Designing a minibinder against a MarR-type helix-turn-helix protein

The site on this target, an HTH marR-type domain-containing protein from Bacteroidales, poses a mixed chemical problem. Its helices present aromatic and aliphatic side chains, interspersed with charged groups and bordered by loops with exposed backbone. A binder has to cover the greasy surface without crowding it or leaving polar groups buried and unpaired.

Target sequence: MEPFCKIRDFYRAITDFETRFEKRYGLCLNEGMLLCCLRQEPRLSSGDIAKLLGLTHSNTSKVIRSVEKKGLIERILGDDDKRQMYFSLTQEGERCLKELECCDVEIPDVLKKIL

Starting binder, 67 residues: SMSVKNIQFTLMFLVDLLAKQGYSRVKLIRKLIAYLEQMDDEDAKKIVKFLRRKLAKVEAEEEEEDD

Predicted complex (target, then binder):
Amino acid sequence: MEPFCKIRDFYRAITDFETRFEKRYGLCLNEGMLLCCLRQEPRLSSGDIAKLLGLTHSNTSKVIRSVEKKGLIERILGDDDKRQMYFSLTQEGERCLKELECCDVEIPDVLKKIL
Amino acid sequence: SMSVKNIQFTLMFLVDLLAKQGYSRVKLIRKLIAYLEQMDDEDAKKIVKFLRRKLAKVEAEEEEEDD
């Protein structure tokens, strides 16, 4: 196989993984990362999430709303300041994250050979 | 036509996923760099540059966290 074809196969494998991930879990990759962050840190504000994901506040709000609509996270009011909103995993969010962490999504063969 | 930025993000997502299973982020990133450096491709050069920046940050974080 020509080197030009090998790099195209590599890029295609990455795109296929992203597509399979979205089809299997109904999540984009940013949404999956949000769930991972909330397992490690039980309660995070939207500002915390933006820092952890490296996203703008606007993009963070979109990701949060999308995951919330899917029932994977829930809003929690702060004990000290009711204007301070935190987010936490629901039971369904915990279940979804468990499936992600068990490597249910197949890693592309090209990446398996590299790694 | 896939965006280089999407490839960069997806690769780091895979690295982080494997790291949660016990793999070394440093070793994974170095293997990706070594593979892509062999390619004579402009997008691959951009991805390698991105991965080198990430490698430097991960190495600095591990030194501070003492993981």

Every structure and outcome here is a model's prediction, and none comes from an experiment.

At the start, the binder's first helix lies along target Phe10, Ile14, Phe17, Phe21, Leu29 and Met33. Its second helix meets target Phe10, Ile114 and Leu115, and its third reaches target Tyr11. A script chooses the mutations, and each variant is built on the running best and compared with it.

Lys20Asn/Ala44Met comes first. Binder Lys20, in the first helix, grazes target Glu101, while Ala44, in the third, hydrogen-bonds through its backbone to target Tyr11. The variant gains predicted affinity and becomes the running best. Asn20 remains marginal, but Met44 lies against target Phe10 and Tyr11. Binder Ser3 also gains a hydrogen bond to the target's Gly54 backbone, and binder Asn6 bonds to target Asn30 and the Leu53 backbone. Flexible methionine plausibly covers aromatic surface beyond alanine's reach, though neither mutation is tested alone.

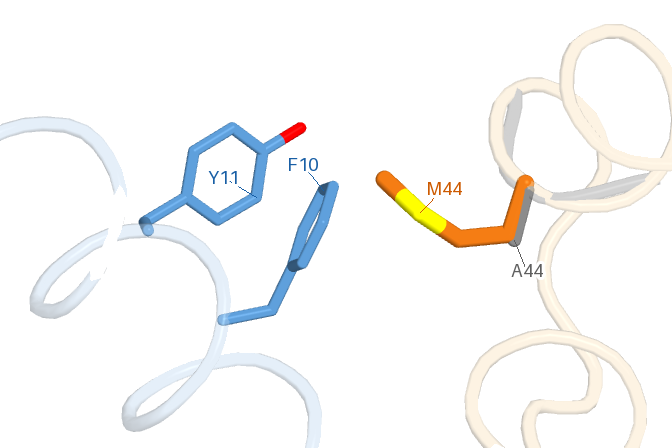
Ala44Met beside target Phe10 and Tyr11, with the old binder laid onto the new pose, the old side chain gray, the new one orange and target residues blue. Each close-up shows one of several predicted models, with close polar atoms joined by dashes; a bond that most other predictions lack is treated as absent in the text.

Phe13Trp enlarges a first-helix ring that sits among target Phe21, Leu29, Gly32, Met33 and Cys36. Our read is a probable loss in predicted affinity. Tryptophan reaches target Phe17 and Leu100 but leaves Leu29, Gly32 and Met33, suggesting that the indole cannot settle into the same recess.

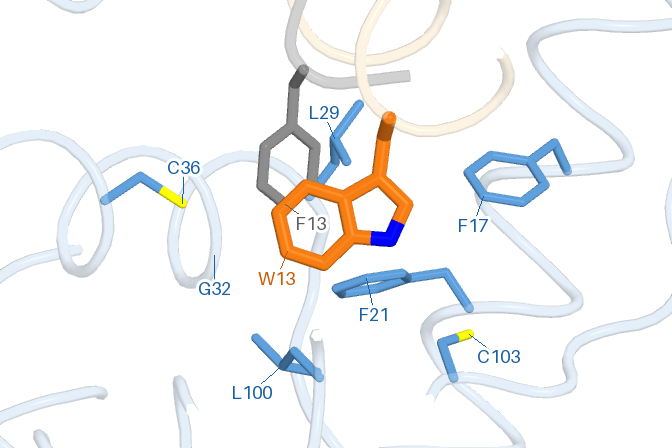
Phe13Trp among target Phe17, Phe21, Leu29, Gly32, Cys36 and Leu100.

Leu11Phe replaces a first-helix leucine resting on target Phe10. The computed outcome for target engagement is a large loss. The new ring keeps that partner, while binder Thr10 loses target Phe17. The extra bulk may shift the helix, although the contacts alone hardly explain so large a drop.

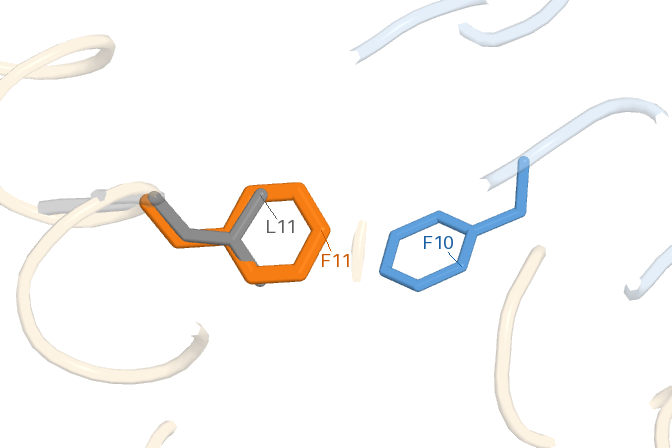
Leu11Phe beside target Phe10.

Leu14Tyr/Leu36His changes a first-helix leucine touching target Phe17 and Leu111 and a second-helix leucine touching target Phe10. Predicted affinity falls sharply. The binder cannot be placed reliably, so its new contacts are unknown. Polar rings may be poorly tolerated on this greasy surface, but either mutation could be responsible.

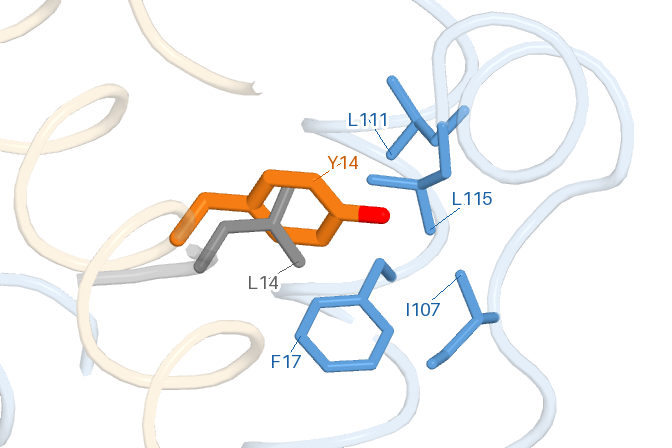
Leu14Tyr with target Phe17, Ile107, Leu111 and Leu115.

Ile7Gln/Leu11Phe alters successive turns of the first helix, where binder Ile7 meets target Phe10 and Tyr11, and binder Leu11 shares target Phe10. We read this as a large loss in modelled affinity. Gln7 only brushes target Tyr11, while Phe11 stays on target Phe10. Losing hydrophobic cover may hurt, but Leu11Phe is already very costly alone.

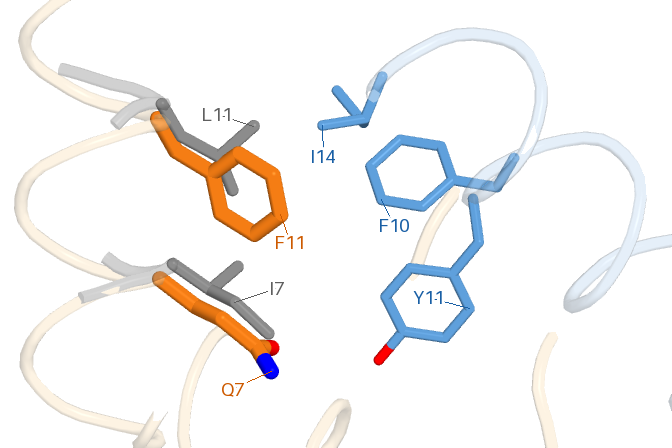
Ile7Gln/Leu11Phe near target Phe10, Tyr11 and Ile14.

Ile7Phe/Met39Trp replaces the same isoleucine and a loop methionine lying on target Lys6 and Ile7. The outcome for predicted engagement is a steep loss. Phe7 keeps target Phe10 and trades Tyr11 for Ile14. Trp39 retains the methionine's partners and adds packing and a backbone hydrogen bond at target Pro3. Binder Phe9, however, leaves target Met33 and Cys37, so the larger rings may win local contacts at the expense of the overall fit.

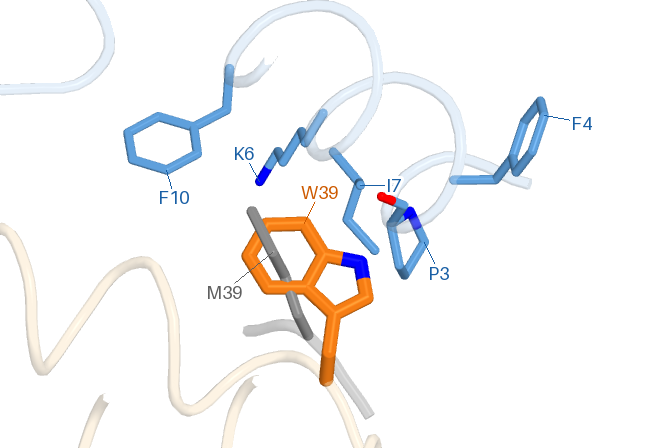
Met39Trp with target Pro3, Phe4, Lys6, Ile7 and Phe10.

Phe9Ile/Lys31Phe changes a first-helix ring on target Met33, Cys37 and Leu53, and a second-helix lysine that leans on target Leu115 and hydrogen-bonds to its backbone. This variant loses a great deal of predicted affinity. Ile9 keeps only target Met33, Phe31 moves to target Lys113 and Ile114, and binder Ser3 and Asn6 lose their hydrogen bonds. A phenyl ring cannot donate the lysine's bond, which may be part of the cost.

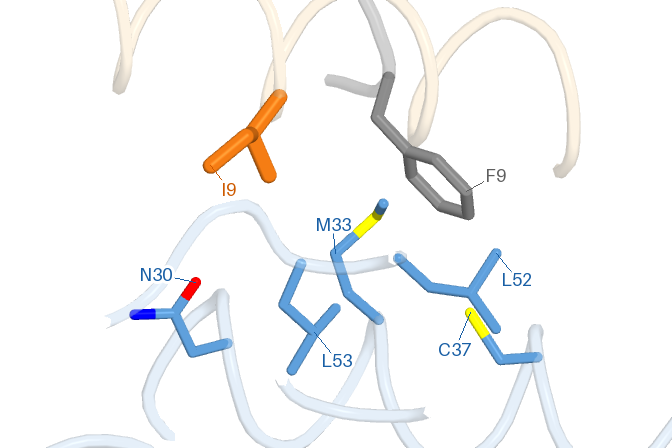
Phe9Ile near target Asn30, Met33, Cys37, Leu52 and Leu53.

In Lys5Pro/Leu28Ala, the original lysine, early in the first helix, touches target Gly54 and bonds to the Lys51 backbone. The leucine, in the second helix, rests on target Leu115. Our read is that computed affinity probably falls. Both replacements only skim the target, and the hydrogen bonds of binder Ser3 and Asn6 disappear. That loosening may explain the result, but it cannot be assigned to either mutation.

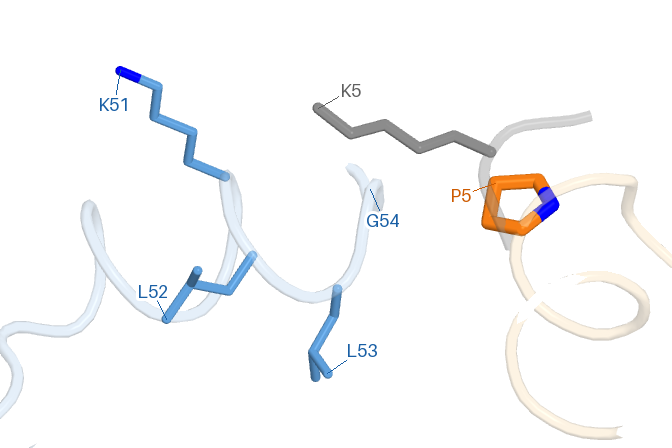
Lys5Pro beside target Lys51, Leu52, Leu53 and Gly54.

Ser3Leu/Tyr35Val removes hydroxyl groups from the opening loop and the second helix. Binder Ser3 bonds to the target's Gly54 backbone, while Tyr35 bonds to the target's Lys6 backbone and covers Phe10 and Ile114. The modelled effect on engagement is a large loss. No dependable bound structure emerges. Neither new side chain can hydrogen-bond, and valine offers less surface, both plausible costs.

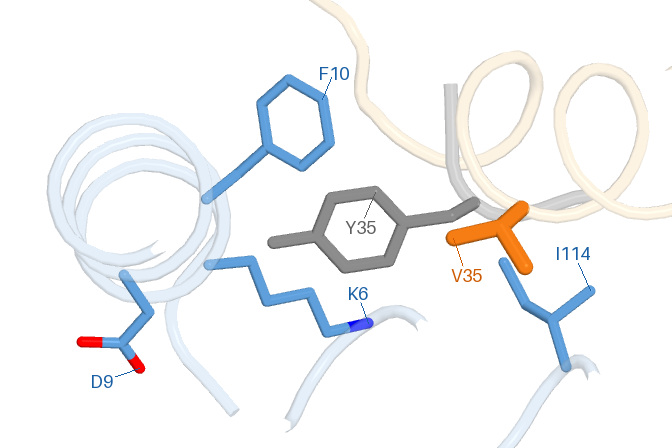
Tyr35Val with target Lys6, Asp9, Phe10 and Ile114.

Gln21His/Lys31Ile replaces a glutamine late in the first helix, against target Asp104, and the lysine bonded to target Leu115. Predicted affinity drops steeply. His21 touches target Cys103 and bonds to its backbone, while Ile31 lies on target Ile114 and Leu115 without a hydrogen bond. Losing the lysine's amine is again a possible cause, though it is not isolated.

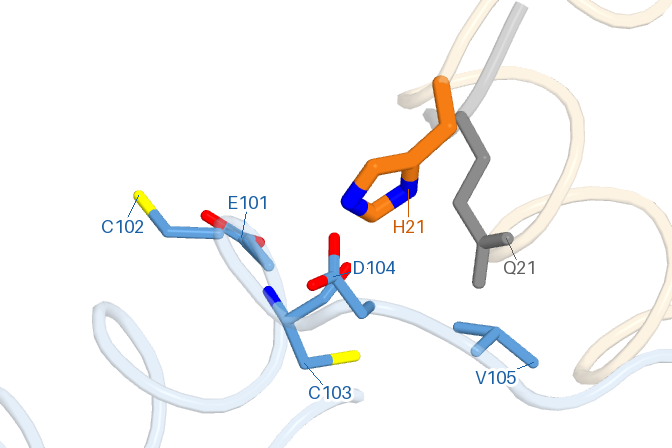
Gln21His along target Glu101 through Val105.

Met39Ile puts a branched side chain at the loop position facing target Lys6 and Ile7. We read a probable gain in predicted affinity, and it joins the running best. Isoleucine keeps the same partners. Farther away, binder Leu17 meets target Cys103, and binder Asn20 and Gln21 bond to the backbone of target Glu101 and Cys103, respectively, although some packing on target Phe10 and Phe17 is lost. The stiffer side chain may seat the whole binder more favorably.

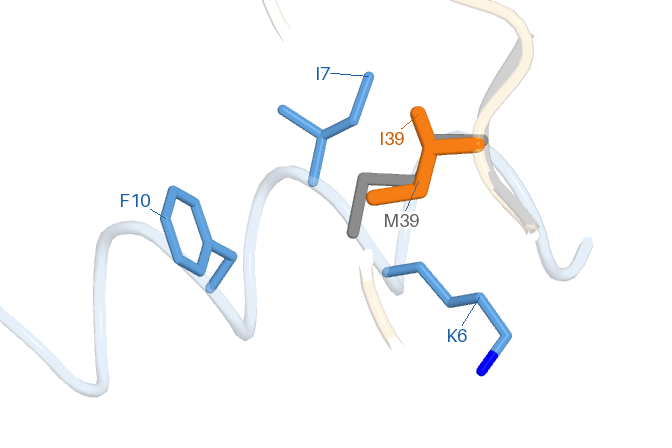
Met39Ile beside target Lys6, Ile7 and Phe10.

Asn6Gln/Lys31Tyr lengthens the first-helix amide bonded to target Asn30 and the Leu53 backbone, and replaces the lysine on target Leu115. The outcome for computed engagement is a heavy loss. Gln6 gives up those bonds and just grazes target Leu55, while Tyr31 shifts to target Ile114. The polar network probably depends on asparagine's length, though tyrosine may share the blame.

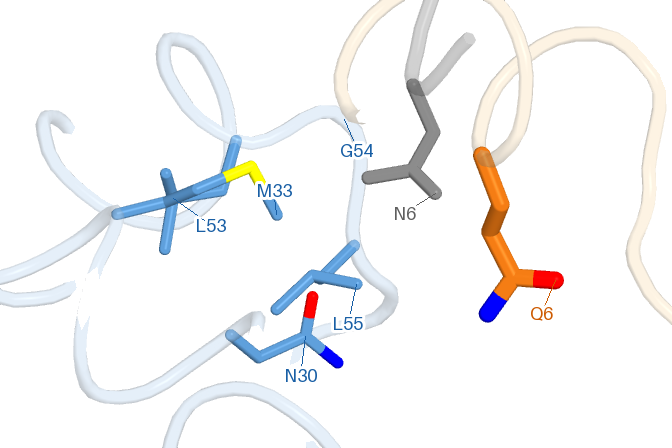
Asn6Gln near target Asn30, Met33, Leu53, Gly54 and Leu55.

Leu11Phe/Ile39Leu changes the leucine on target Phe10 and the isoleucine on target Lys6 and Ile7. The variant has far lower predicted affinity. Phe11 adds target Ile14 and Leu39 keeps the existing partners, but binder Ile7 leaves target Phe10 and binder Gln21 leaves target Cys103. Leu11Phe could account for the loss, so this says little about Leu39.

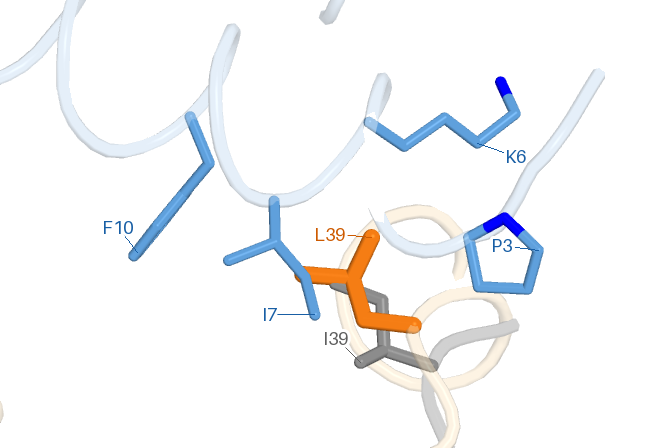
Ile39Leu with target Pro3, Lys6, Ile7 and Phe10.

Gln21Arg/Met44Leu replaces a glutamine now bonded to the backbone of target Cys103 and Val105, and the methionine spanning target Phe10 and Tyr11. Our read is a large loss in expected affinity. Arg21 retains only the bond to target Cys103, and Leu44 reaches only target Phe10. Each replacement does just part of its predecessor's job, which may explain the decline.

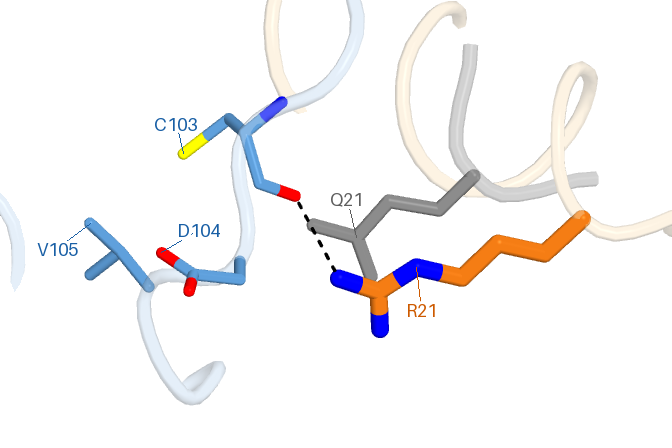
Gln21Arg beside target Cys103, Asp104 and Val105.

Phe9Ala/Thr10Lys changes first-helix neighbors, the ring on target Met33, Cys37 and Leu53 and the threonine on target Met33. The outcome for predicted engagement is an improvement, and both are carried forward. Ala9 still touches target Leu53, while Lys10 runs along target Leu29 and Met33 and forms a salt bridge with Glu18. Lysine seems suited to greasy surface that ends in an acid, although the smaller residue next door may also contribute.

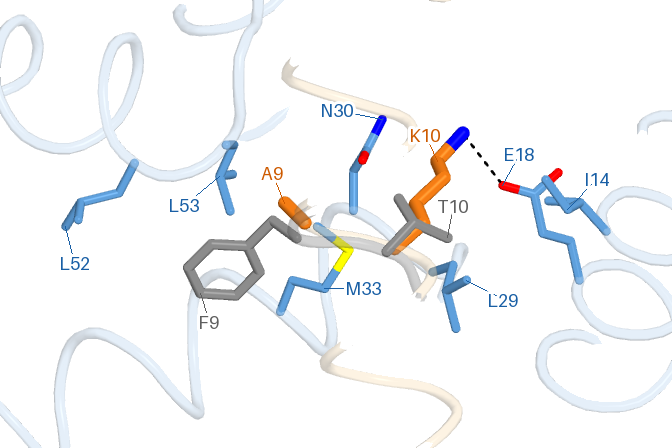
Phe9Ala/Thr10Lys among target Ile14, Glu18, Leu29, Met33 and Leu53.

Met2Lys/Asp41Met alters loop residues that touch target Tyr11 and Ile7, respectively. The variant loses predicted affinity. Met41 stays on target Ile7, but Lys2 moves to target Thr56, and binder Ser3 loses its bond to target Gly54. Uncovering part of the target tyrosine is one possible cost.

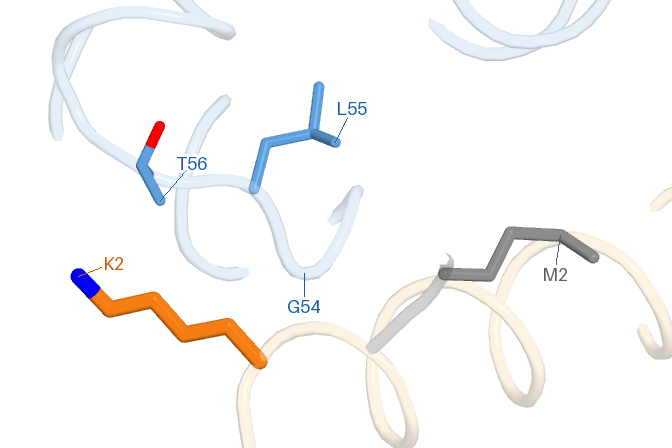
Met2Lys near target Gly54, Leu55 and Thr56, with the old binder laid onto the new pose.

Lys5Pro/Leu14Ile replaces a lysine that now only skims target Leu53 and Gly54, and the leucine on target Phe17 and Leu111. We read a probable gain in modelled affinity, making this the running best. Pro5 rests on target Gly54, binder Ile14 meets target Phe17 and Leu29, and binder Leu11 reaches target Ile14. Proline may steady the start of the helix, now without displacing a lysine hydrogen bond, or isoleucine may fit better. The pair does not separate these effects.

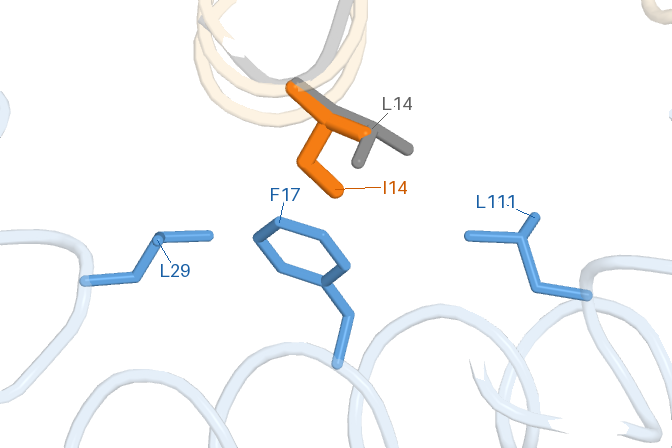
Leu14Ile with target Phe17, Leu29 and Leu111.

Leu28Ala/Lys46Glu shortens the leucine on target Leu115 and reverses a third-helix charge that has no persistent target partner. The outcome for computed engagement is essentially no change, and the running best stands. Ala28 hardly reaches target Leu115, and Glu46 finds no lasting partner. The leucine's contact appears dispensable in this background, unless the charge change offsets its loss.

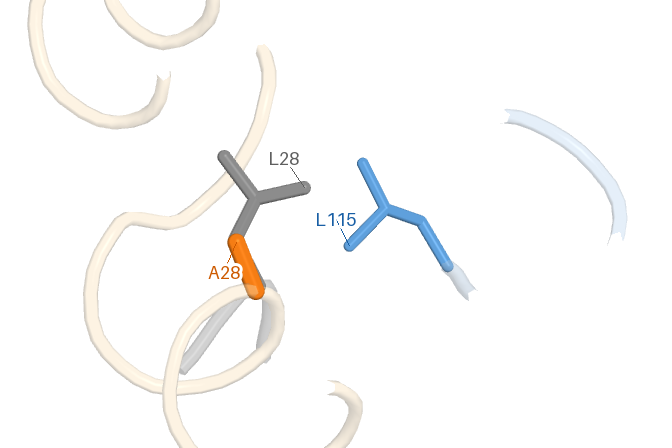
Leu28Ala beside target Leu115.

The overall best carries Lys5Pro/Phe9Ala/Thr10Lys/Leu14Ile/Lys20Asn/Met39Ile/Ala44Met. It is predicted to bind far better than the starting design, with a confidently modelled interface.

Final sequence: SMSVPNIQAKLMFIVDLLANQGYSRVKLIRKLIAYLEQIDDEDMKKIVKFLRRKLAKVEAEEEEEDD

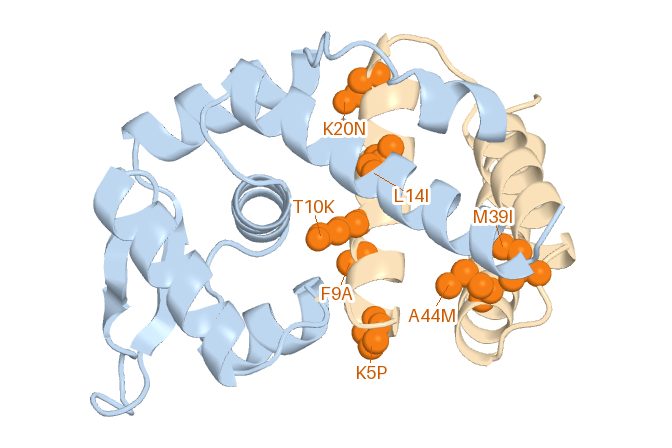
The whole final complex, with the target pale blue, the binder pale orange and side chains that differ from the start as orange spheres.

The predictions favor a closely fitted hydrophobic face on the binder's first helix, with aliphatic residues at positions 7, 11 and 14 against target Phe10, Tyr11 and Phe17, and phenylalanine at 13 beside target Gly32. They also favor binder Ile39 over methionine against target Lys6 and Ile7. Paired mutations support binder Met44 across target Phe10 and Tyr11, binder Lys10 reaching target Glu18 with alanine at 9, and binder Pro5 alongside isoleucine at 14.

Around that core, the predictions favor keeping the hydrogen-bonding side chains of binder Ser3, Asn6, Gln21, Lys31 and Tyr35, which mostly engage target backbone, though each is changed only alongside another mutation. The clearest things to avoid are phenylalanine at binder position 11 and tryptophan at 13. Polar replacements at 7, 14 and 36 and hydrophobic replacements for binder Lys31 appear only in variants predicted to bind far worse.